# Substitutions in an antibody Fv directed at a rhodanese-like domain

The target is a rhodanese-like domain-containing protein from *Lachnoclostridium edouardi*, or possibly one domain of it: MMAYPTITMAYLDMWLERGENMQVIDLRNRESYMQGHFYGAINIPFEELEERIKELPINKILIFYCSRGSKSMLACNRLSRSGYQVVNVANGFHLYRGKYTATGL

The starting Fv, with its heavy and light chains each numbered sequentially, is: VH: EVQLVESGGGLVQPGGSLRLSCAASGFSISKAVMHWVRQAPGKGLEWVASIRPSHDITSYADSVKGRFTISADTSKNTAYLQMNSLRAEDTAVYYCARDPTRFSPENLNPGYFHYWGQGTLVTVSS VL: DIQMTQSPSSLSASVGDRVTITCRASQSIGNNLAWYQQKPGKAPKLLIYSASTLQSGVPSRFSGSRSGTDFTLTISSLQPEDFATYYCQQYSKSDTFTFGQGTKVEIK

The predicted pose of the binder on its target:
Amino acid sequence: MMAYPTITMAYLDMWLERGENMQVIDLRNRESYMQGHFYGAINIPFEELEERIKELPINKILIFYCSRGSKSMLACNRLSRSGYQVVNVANGFHLYRGKYTATGL
Amino acid sequence: EVQLVESGGGLVQPGGSLRLSCAASGFSISKAVMHWVRQAPGKGLEWVASIRPSHDITSYADSVKGRFTISADTSKNTAYLQMNSLRAEDTAVYYCARDPTRFSPENLNPGYFHYWGQGTLVTVSS
Amino acid sequence: DIQMTQSPSSLSASVGDRVTITCRASQSIGNNLAWYQQKPGKAPKLLIYSASTLQSGVPSRFSGSRSGTDFTLTISSLQPEDFATYYCQQYSKSDTFTFGQGTKVEIK
């Protein structure tokens, strides 16, 4: 298993403010994403990830979150084996209380 | 030791085609992003194309879209650049390059090129 | 597209001189800038990444800095092996990359 960082949602505010060239991936269902997600996250529900893998940016740091953290760890395990630079968000979006929330698409 | 060796350059007429190869050793291209960067004689560096072979994700400079195709064969650990509809302005030394593989807080973004091949010359001339 | 404007296009200098080369990005790129050295007939060599981080094995006389969208490569005391062409390169976007036009450093 390749090593990758695990962070909480709180650290994403700092990385966004530093202008890191990252892509946040929201692994939740579309309804959850539409009701609130981290700013700039794209929605790829976990069960669609394999079919939609070519939508990922070719060479950005990928940050995965889900509701509670288990699916994001599985996504990171898979993609780190392919050489992606990945970051897992522990405990998921439901604990996020920061200011960088968006709704809709 | 990481090594990249380009081959396939040569003389070709305008409108012609060539395929360049980049043979990699010391790492698996299936875990990397591979790039082509070119340099016209006496000119600067220009990025051409990139591929993530594991998922066949590609990107191209506007100057080559529709004419060039980057590809990879992971079983041969080799990346390719198929160049079609060649023009005089495509005359250049073509380098193969690779991103760093490390993740760190100081370097969260890949996309700079630590490893380069020796280059192969493509001349497009009547 | 992000354009990188590099200056000067060439300069003449003597061994021991302090040399300064600049690049300006057409928009914010954060610290996503690299510097390369290239000698005739050779592939480029990475000197600096993340605007100011020296690549392993690069002499400490090389340094990089950033002010907004302006980036500077400095050679504090030029050595004979430093006569070369220098390029900056942005990597702010993961699917496109742009180089400056280059700066040729020549023997005075």

All structures and outcomes described here come from computational prediction of the binding interface, not from measurement.

## Round 1: heavy R52D + heavy P100S

Heavy R52D + heavy P100S is a far poorer predicted binder than its parent, the starting design, and has no reliable pose. In the parent, heavy R52 in CDR-H2 donates a hydrogen bond to the backbone of target I58 and lies against target Y84, while heavy P100 in CDR-H3 only grazes target Q85. A short, acidic aspartate is unlikely to do arginine's job, although the paired change prevents firm attribution.

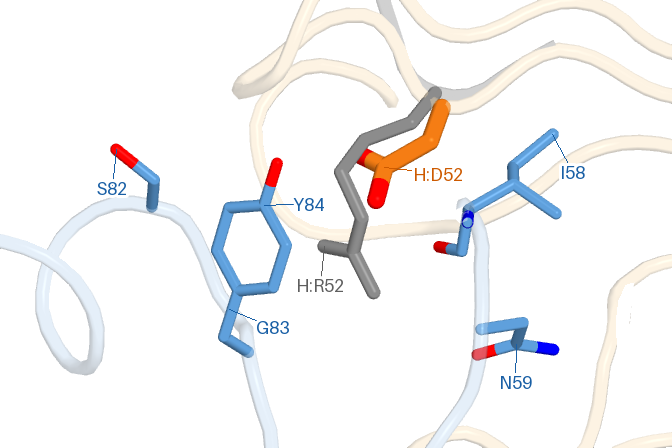
Heavy R52D laid onto the parent's pose, with the old side chain in gray, the new one in orange and target I58, G83 and Y84 in blue. Throughout, dashed lines are the polar contacts of just the one model drawn; only those that persist from model to model count as bonds in the text.

## Round 2: heavy P110V + heavy G111D

With heavy P110V + heavy G111D, predicted binding is essentially unchanged, and the parent is kept. In CDR-H3, the valine retains proline's contact with target Q85 but trades target N59 for I61. The aspartate packs against target N59, which glycine hardly reached, and hydrogen-bonds to target N21. Light F97 also meets target N59, but light S94 leaves it, and heavy N109 loses its bond to the target N21 backbone. The gains and losses appear to cancel.

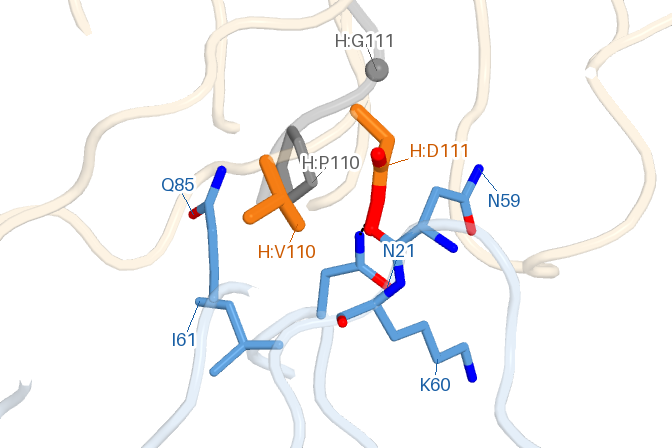
Heavy P110V + heavy G111D beside target N21, N59, I61 and Q85.

## Round 3: heavy R102L + heavy G111K

Computed binding goes down with heavy R102L + heavy G111K, and the complex cannot be modelled with confidence. Both CDR-H3 residues are marginal in the parent, heavy R102 near target Q85 and heavy G111 near target N59. Since aspartate was accommodated at heavy 111, any difficulty there may lie in lysine's length or its positive charge near target K60.

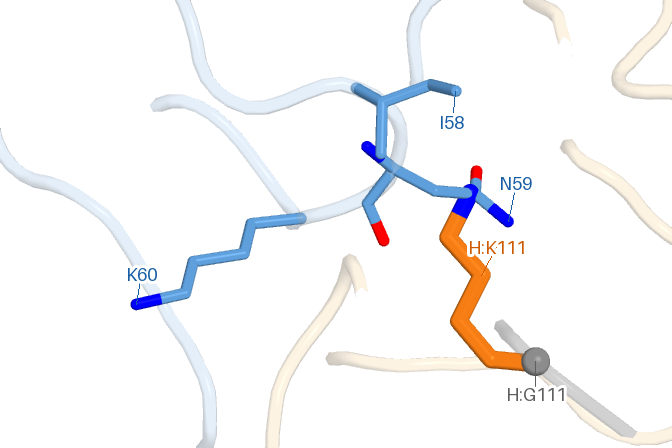
Heavy G111K laid onto the parent's pose, near target I58, N59 and K60.

## Round 4: heavy R52M

Heavy R52M alone is predicted to weaken binding greatly, leaving no dependable pose. Methionine is long and flexible and could in principle lie against target Y84, but it cannot donate a hydrogen bond to the target I58 backbone. This isolated change suggests that arginine's charged guanidinium group matters in addition to its aliphatic stem.

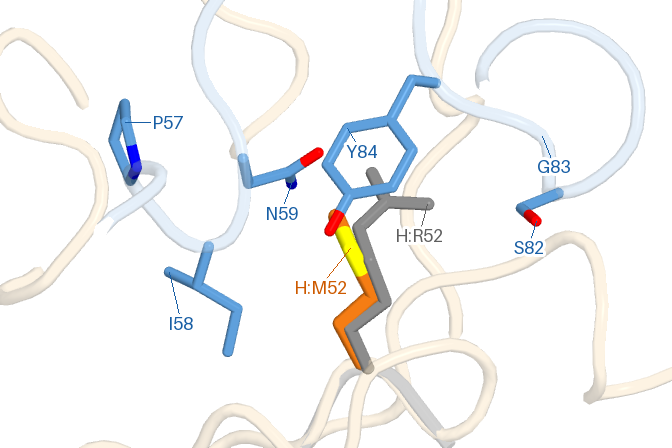
Heavy R52M laid onto the parent's pose, near target I58, G83 and Y84.

## Round 5: heavy S59Y + heavy P100K

Heavy S59Y + heavy P100K comes out far behind in the prediction, with its placement uncertain. Heavy S59 in CDR-H2 only brushes target I58, as heavy P100 does target Q85, so lost contacts explain little. The larger side chains may crowd the interface, or CDR-H3 may need the proline to hold its shape.

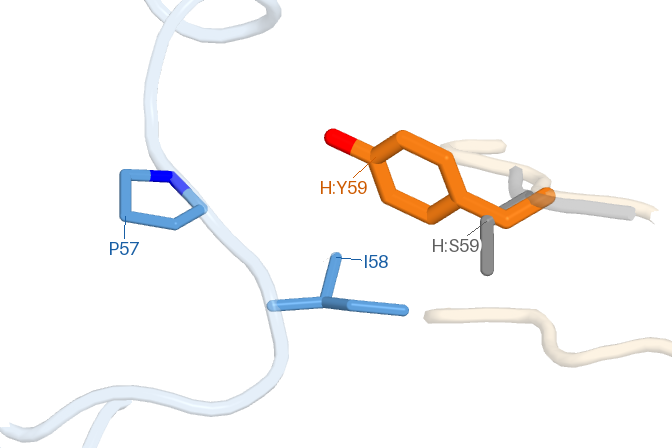
Heavy S59Y near target P57 and I58.

## Round 6: heavy S50G + light S94E

Predicted binding is reduced by heavy S50G + light S94E, and no trustworthy pose emerges. Heavy S50 in CDR-H2 scarcely contacts target I58, whereas light S94 in CDR-L3 rests on target N59 and K60. Glutamate might be expected to pair with that lysine, but it may be too long for the site, or the glycine may loosen CDR-H2.

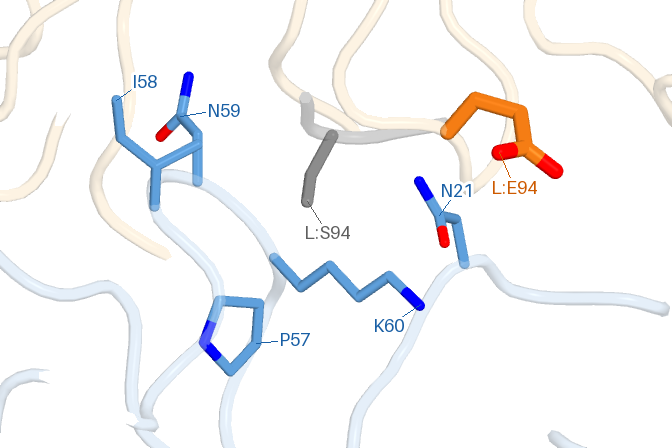
Light S94E laid onto the parent's pose, near target N59 and K60.

## Round 7: heavy S30N + heavy V33H

The variant carrying heavy S30N + heavy V33H is a much poorer predicted binder and lacks a convincing pose. Within CDR-H1, heavy S30 is peripheral, near target S82, while heavy V33 packs against target I58 and N59. Replacing this compact hydrophobic contact with a larger, polar ring is the likelier cause.

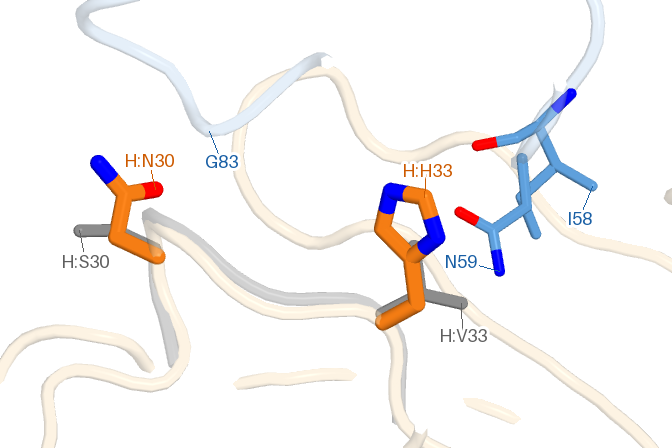
Heavy V33H + heavy S30N laid onto the parent's pose, near target I58, N59 and G83.

## Round 8: heavy L108F

Heavy L108F leaves computed binding about level, so the parent stays. This CDR-H3 leucine covers target W15 and I61, and phenylalanine keeps those contacts while reaching target P5. However, heavy D99 loses its hydrogen bond to target N59, and heavy N109 its bond to the target N21 backbone. The hydrophobic patch seems to accept a ring, at some cost to nearby polar contacts.

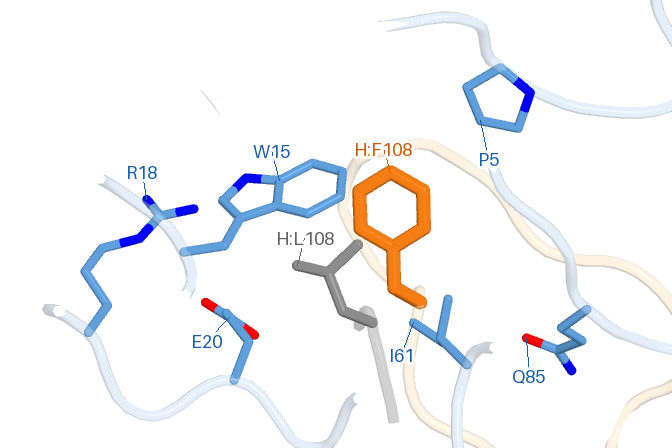
Heavy L108F with target P5, W15 and I61.

## Round 9: heavy I51F + heavy N109L

Computed binding falls sharply with heavy I51F + heavy N109L, and the pose is unresolved. Heavy N109 in CDR-H3 touches target N21 and hydrogen-bonds to its backbone, which a leucine side chain cannot do. That bond was lost without penalty in rounds 2 and 8, however. Leucine's poor match to polar surroundings may matter more, as may added bulk at heavy 51, a CDR-H2 position that hardly meets target I58.

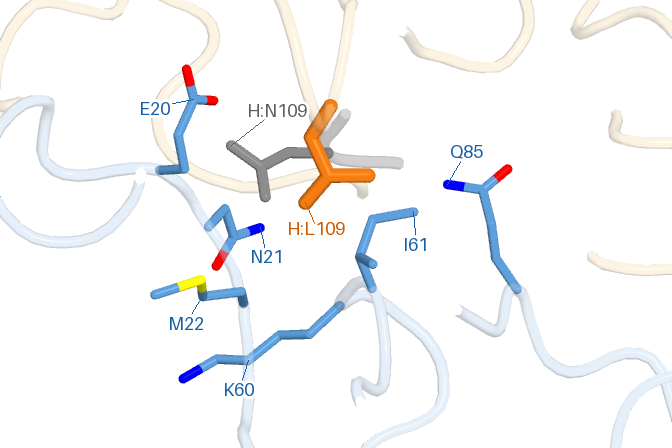
Heavy N109L near target E20, N21 and Q85.

## Round 10: heavy P110A + light Y91V

Heavy P110A + light Y91V comes out far ahead in the prediction and becomes the parent. The alanine sits against target K60 and I61, where proline touched N59 and Q85. In CDR-L3, the valine packs on target N21, which tyrosine only skimmed.

The changes extend along CDR-H3: the heavy P100 backbone bonds to target Q85, and heavy P105 meets target Y11 and bonds through its backbone to target W15. Hydrogen bonds from heavy R52, D99 and N109 to target I58, N59 and N21, respectively, disappear. The smaller side chains plausibly let the loops settle into a better fit, though neither can be credited alone.

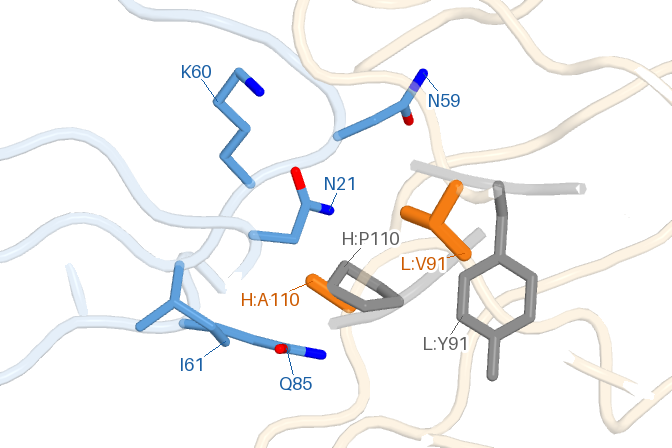
Heavy P110A + light Y91V among target N21, N59, K60, I61 and Q85.

## Round 11: heavy S30R + heavy H55N

Against the new parent, heavy S30R + heavy H55N is predicted to weaken binding severely, and its pose is unreliable. Heavy H55 in CDR-H2 packs against target I53 and Y84 and hydrogen-bonds to the tyrosine. Asparagine remains polar but probably cannot replace the ring's packing. The arginine, at a position just touching target S82, might also be repelled by target R81.

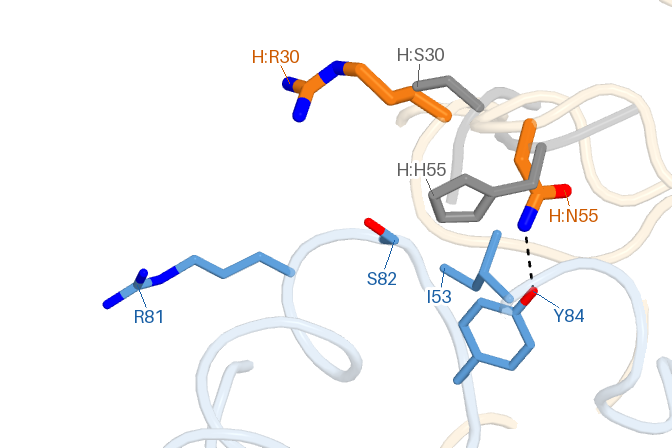
Heavy H55N + heavy S30R near target I53, R81, S82 and Y84.

## Round 12: heavy I57A + heavy A110P

Heavy I57A + heavy A110P is a poorer predicted binder. Heavy I57 in CDR-H2 lies on target K54 and I58, but alanine barely reaches I58, and heavy V33 also loses that residue. The restored proline keeps alanine's contacts with target K60 and I61. New contacts from heavy F103 to target V86 and from the light D95 backbone to target N59 do not compensate. Reduced hydrophobic cover of target I58 is the most apparent explanation.

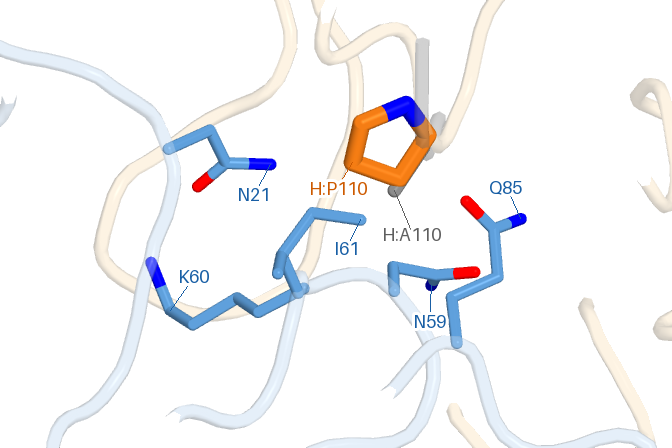
Heavy A110P beside target K60 and I61.

## Round 13: heavy S50K + heavy L108V

Predicted binding is greatly reduced with heavy S50K + heavy L108V, for which no credible pose is found. Heavy L108 now spans target W15, E20 and I61. Valine may be too short to cover this patch, which accepted phenylalanine earlier. Lysine also introduces length and charge where heavy S50 only borders target I58 and N59.

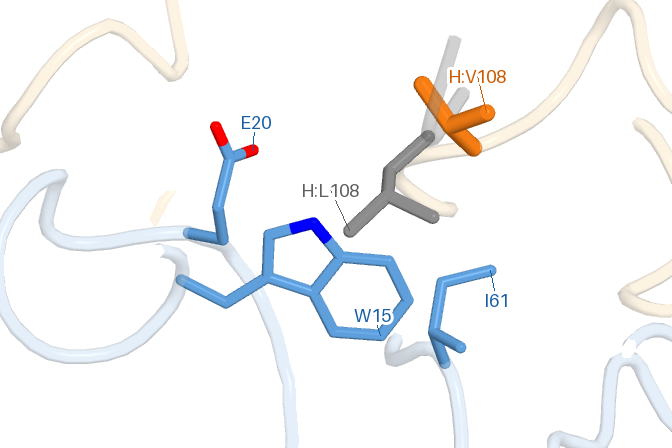
Heavy L108V laid onto the parent's pose, near target W15, E20 and I61.

## Round 14: heavy S54K + heavy A110G

Heavy S54K + heavy A110G comes out behind in the prediction. The CDR-H2 lysine packs on target S82, which serine only grazed, but glycine gives up alanine's packing on target K60 and I61. Heavy P100 loses its backbone bond to target Q85, and heavy P105 its packing on target W15. Heavy R52 exchanges packing on target I58 for a bond to its backbone, and the light V91 backbone bonds to target N21. Alanine's methyl group, or its lower flexibility, may help to seat CDR-H3.

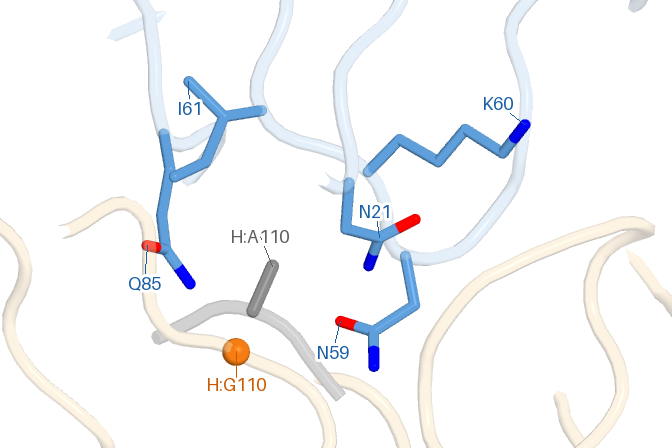
Heavy A110G near target N21, N59, K60, I61 and Q85.

## Round 15: heavy R52H

With heavy R52H, computed binding drops steeply and the pose becomes uncertain. In this parent, heavy R52 packs against target I58 and Y84 and hydrogen-bonds to the target G83 backbone. Histidine can donate a hydrogen bond but is shorter and mostly uncharged. Together with the aspartate and methionine variants, this suggests a need for both reach and a positively charged, polar tip.

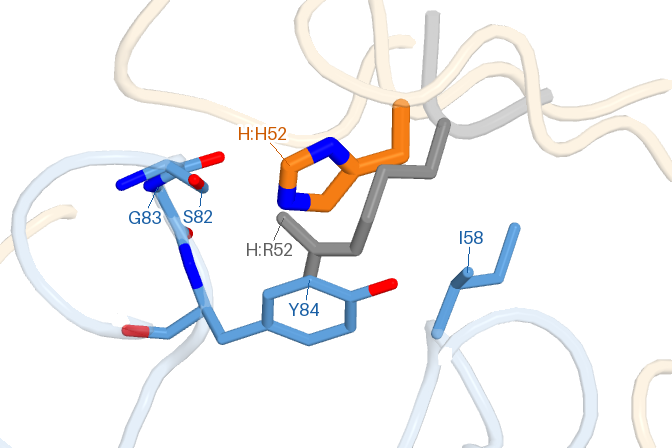
Heavy R52H near target I58, G83 and Y84.

## Round 16: heavy D56I + light D95E

Heavy D56I + light D95E is a far poorer predicted binder. Either residue at heavy 56 in CDR-H2 only skims target K54, although isoleucine removes a negative charge near it. In CDR-L3, glutamate preserves aspartate's packing on target P57 and I58 and its bond to the I58 backbone, but loses the bond to the N59 backbone. Light V91 also leaves target N21. These modest changes do not fully explain so large a decline.

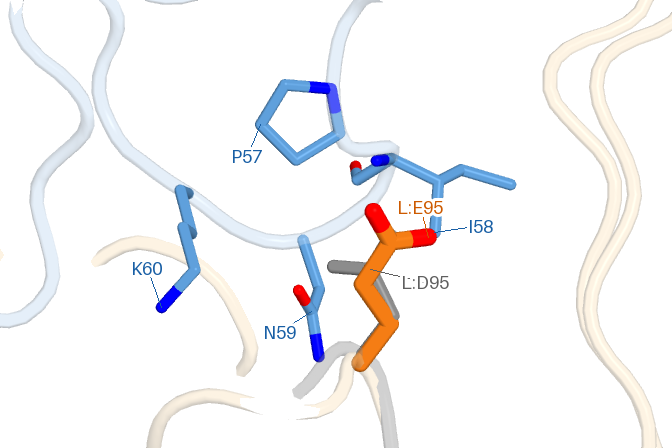
Light D95E against target P57, I58, N59 and K60.

## Round 17: heavy P105V

Heavy P105V is predicted to strengthen binding and is carried forward. Like proline, this CDR-H3 valine packs against target P5, Y11 and W15 and bonds to W15 through its backbone. The gain belongs to this substitution, but the unchanged contacts do not explain it. The branched side chain may fit the aromatic surface more closely, or the backbone may relax without the proline ring.

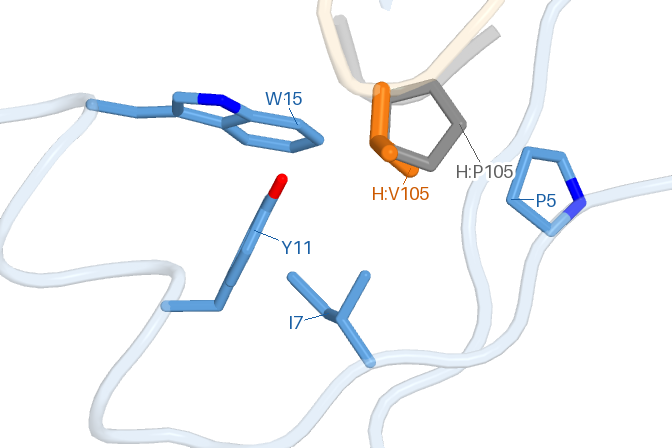
Heavy P105V with target P5, I7, Y11 and W15.

## Round 18: heavy N109T + light N32S

Predicted binding is improved by heavy N109T + light N32S, and both are retained. Threonine hydrogen-bonds to target Q85, which asparagine scarcely touched in the parent, while the CDR-L1 serine keeps the contact with target N21. The heavy A110 backbone now bonds to target Q85, and the light V91 backbone to target N21 and N59.

Heavy F103 leaves target V87, heavy V105 loses its backbone bond to target W15, and light D95 loses its bond to the target N59 backbone, which therefore seems dispensable. The compact polar side chains may allow a better hydrogen-bond network, but their contributions cannot be separated.

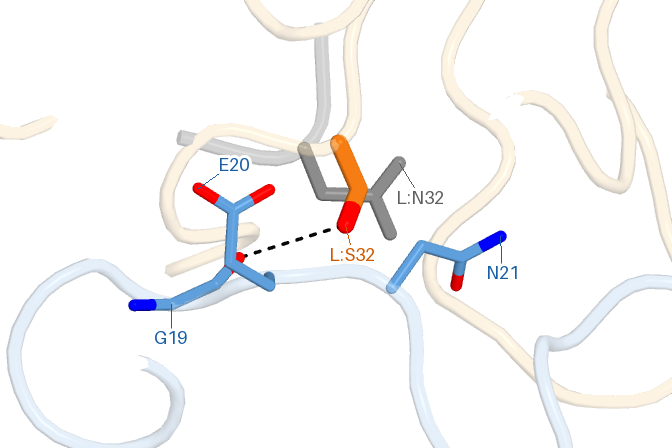
Light N32S beside target G19, E20 and N21.

## The final design

The best design combines heavy P105V + heavy N109T + heavy P110A + light N32S + light Y91V. It is a far better predicted binder than the starting Fv, and its interface is modelled with confidence.

Its sequence is: VH: EVQLVESGGGLVQPGGSLRLSCAASGFSISKAVMHWVRQAPGKGLEWVASIRPSHDITSYADSVKGRFTISADTSKNTAYLQMNSLRAEDTAVYYCARDPTRFSVENLTAGYFHYWGQGTLVTVSS VL: DIQMTQSPSSLSASVGDRVTITCRASQSIGNSLAWYQQKPGKAPKLLIYSASTLQSGVPSRFSGSRSGTDFTLTISSLQPEDFATYYCQQVSKSDTFTFGQGTKVEIK

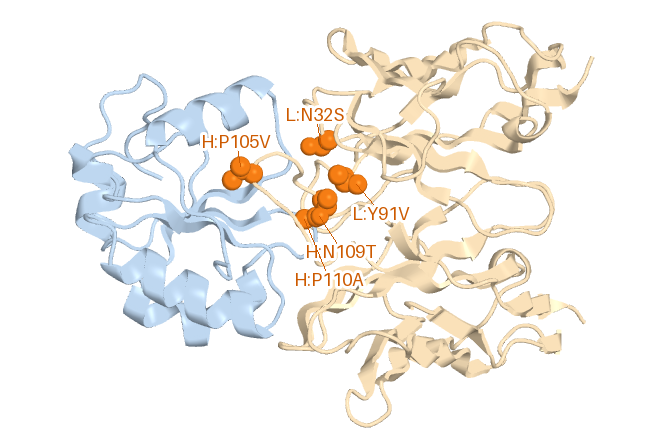
The whole final complex, with the target in pale blue, the binder in pale orange and side chains that differ from the start as orange spheres.

## What the predictions favor against this target

Over target P5, Y11, W15 and I61, the predictions favor hydrophobic CDR-H3 side chains: valine at heavy 105 and leucine, or at least comparable bulk, at heavy 108. Heavy F103 also covers this region, though it was never varied. Near target K60, I61 and Q85, they favor alanine at heavy 110 and a small hydrogen-bonding residue at heavy 109. Beside target N21, the compact light S32 and V91 are preferred, each on evidence from a paired change.

Around target I53, K54, I58 and Y84, the clearest preference is for arginine at heavy 52. Paired changes also support keeping the ring of heavy H55 and the aliphatic heavy V33 and I57. The target loop from P57 to K60 is held largely by CDR-L3 backbone hydrogen bonds and by light D95, where the short acidic side chain appears preferable.

The predictions argue against replacing heavy R52 and, less firmly, against trimming hydrophobic contacts at heavy 57, 108 or 110, replacing heavy P100, or adding long or bulky side chains at marginal positions such as heavy 50 and 59.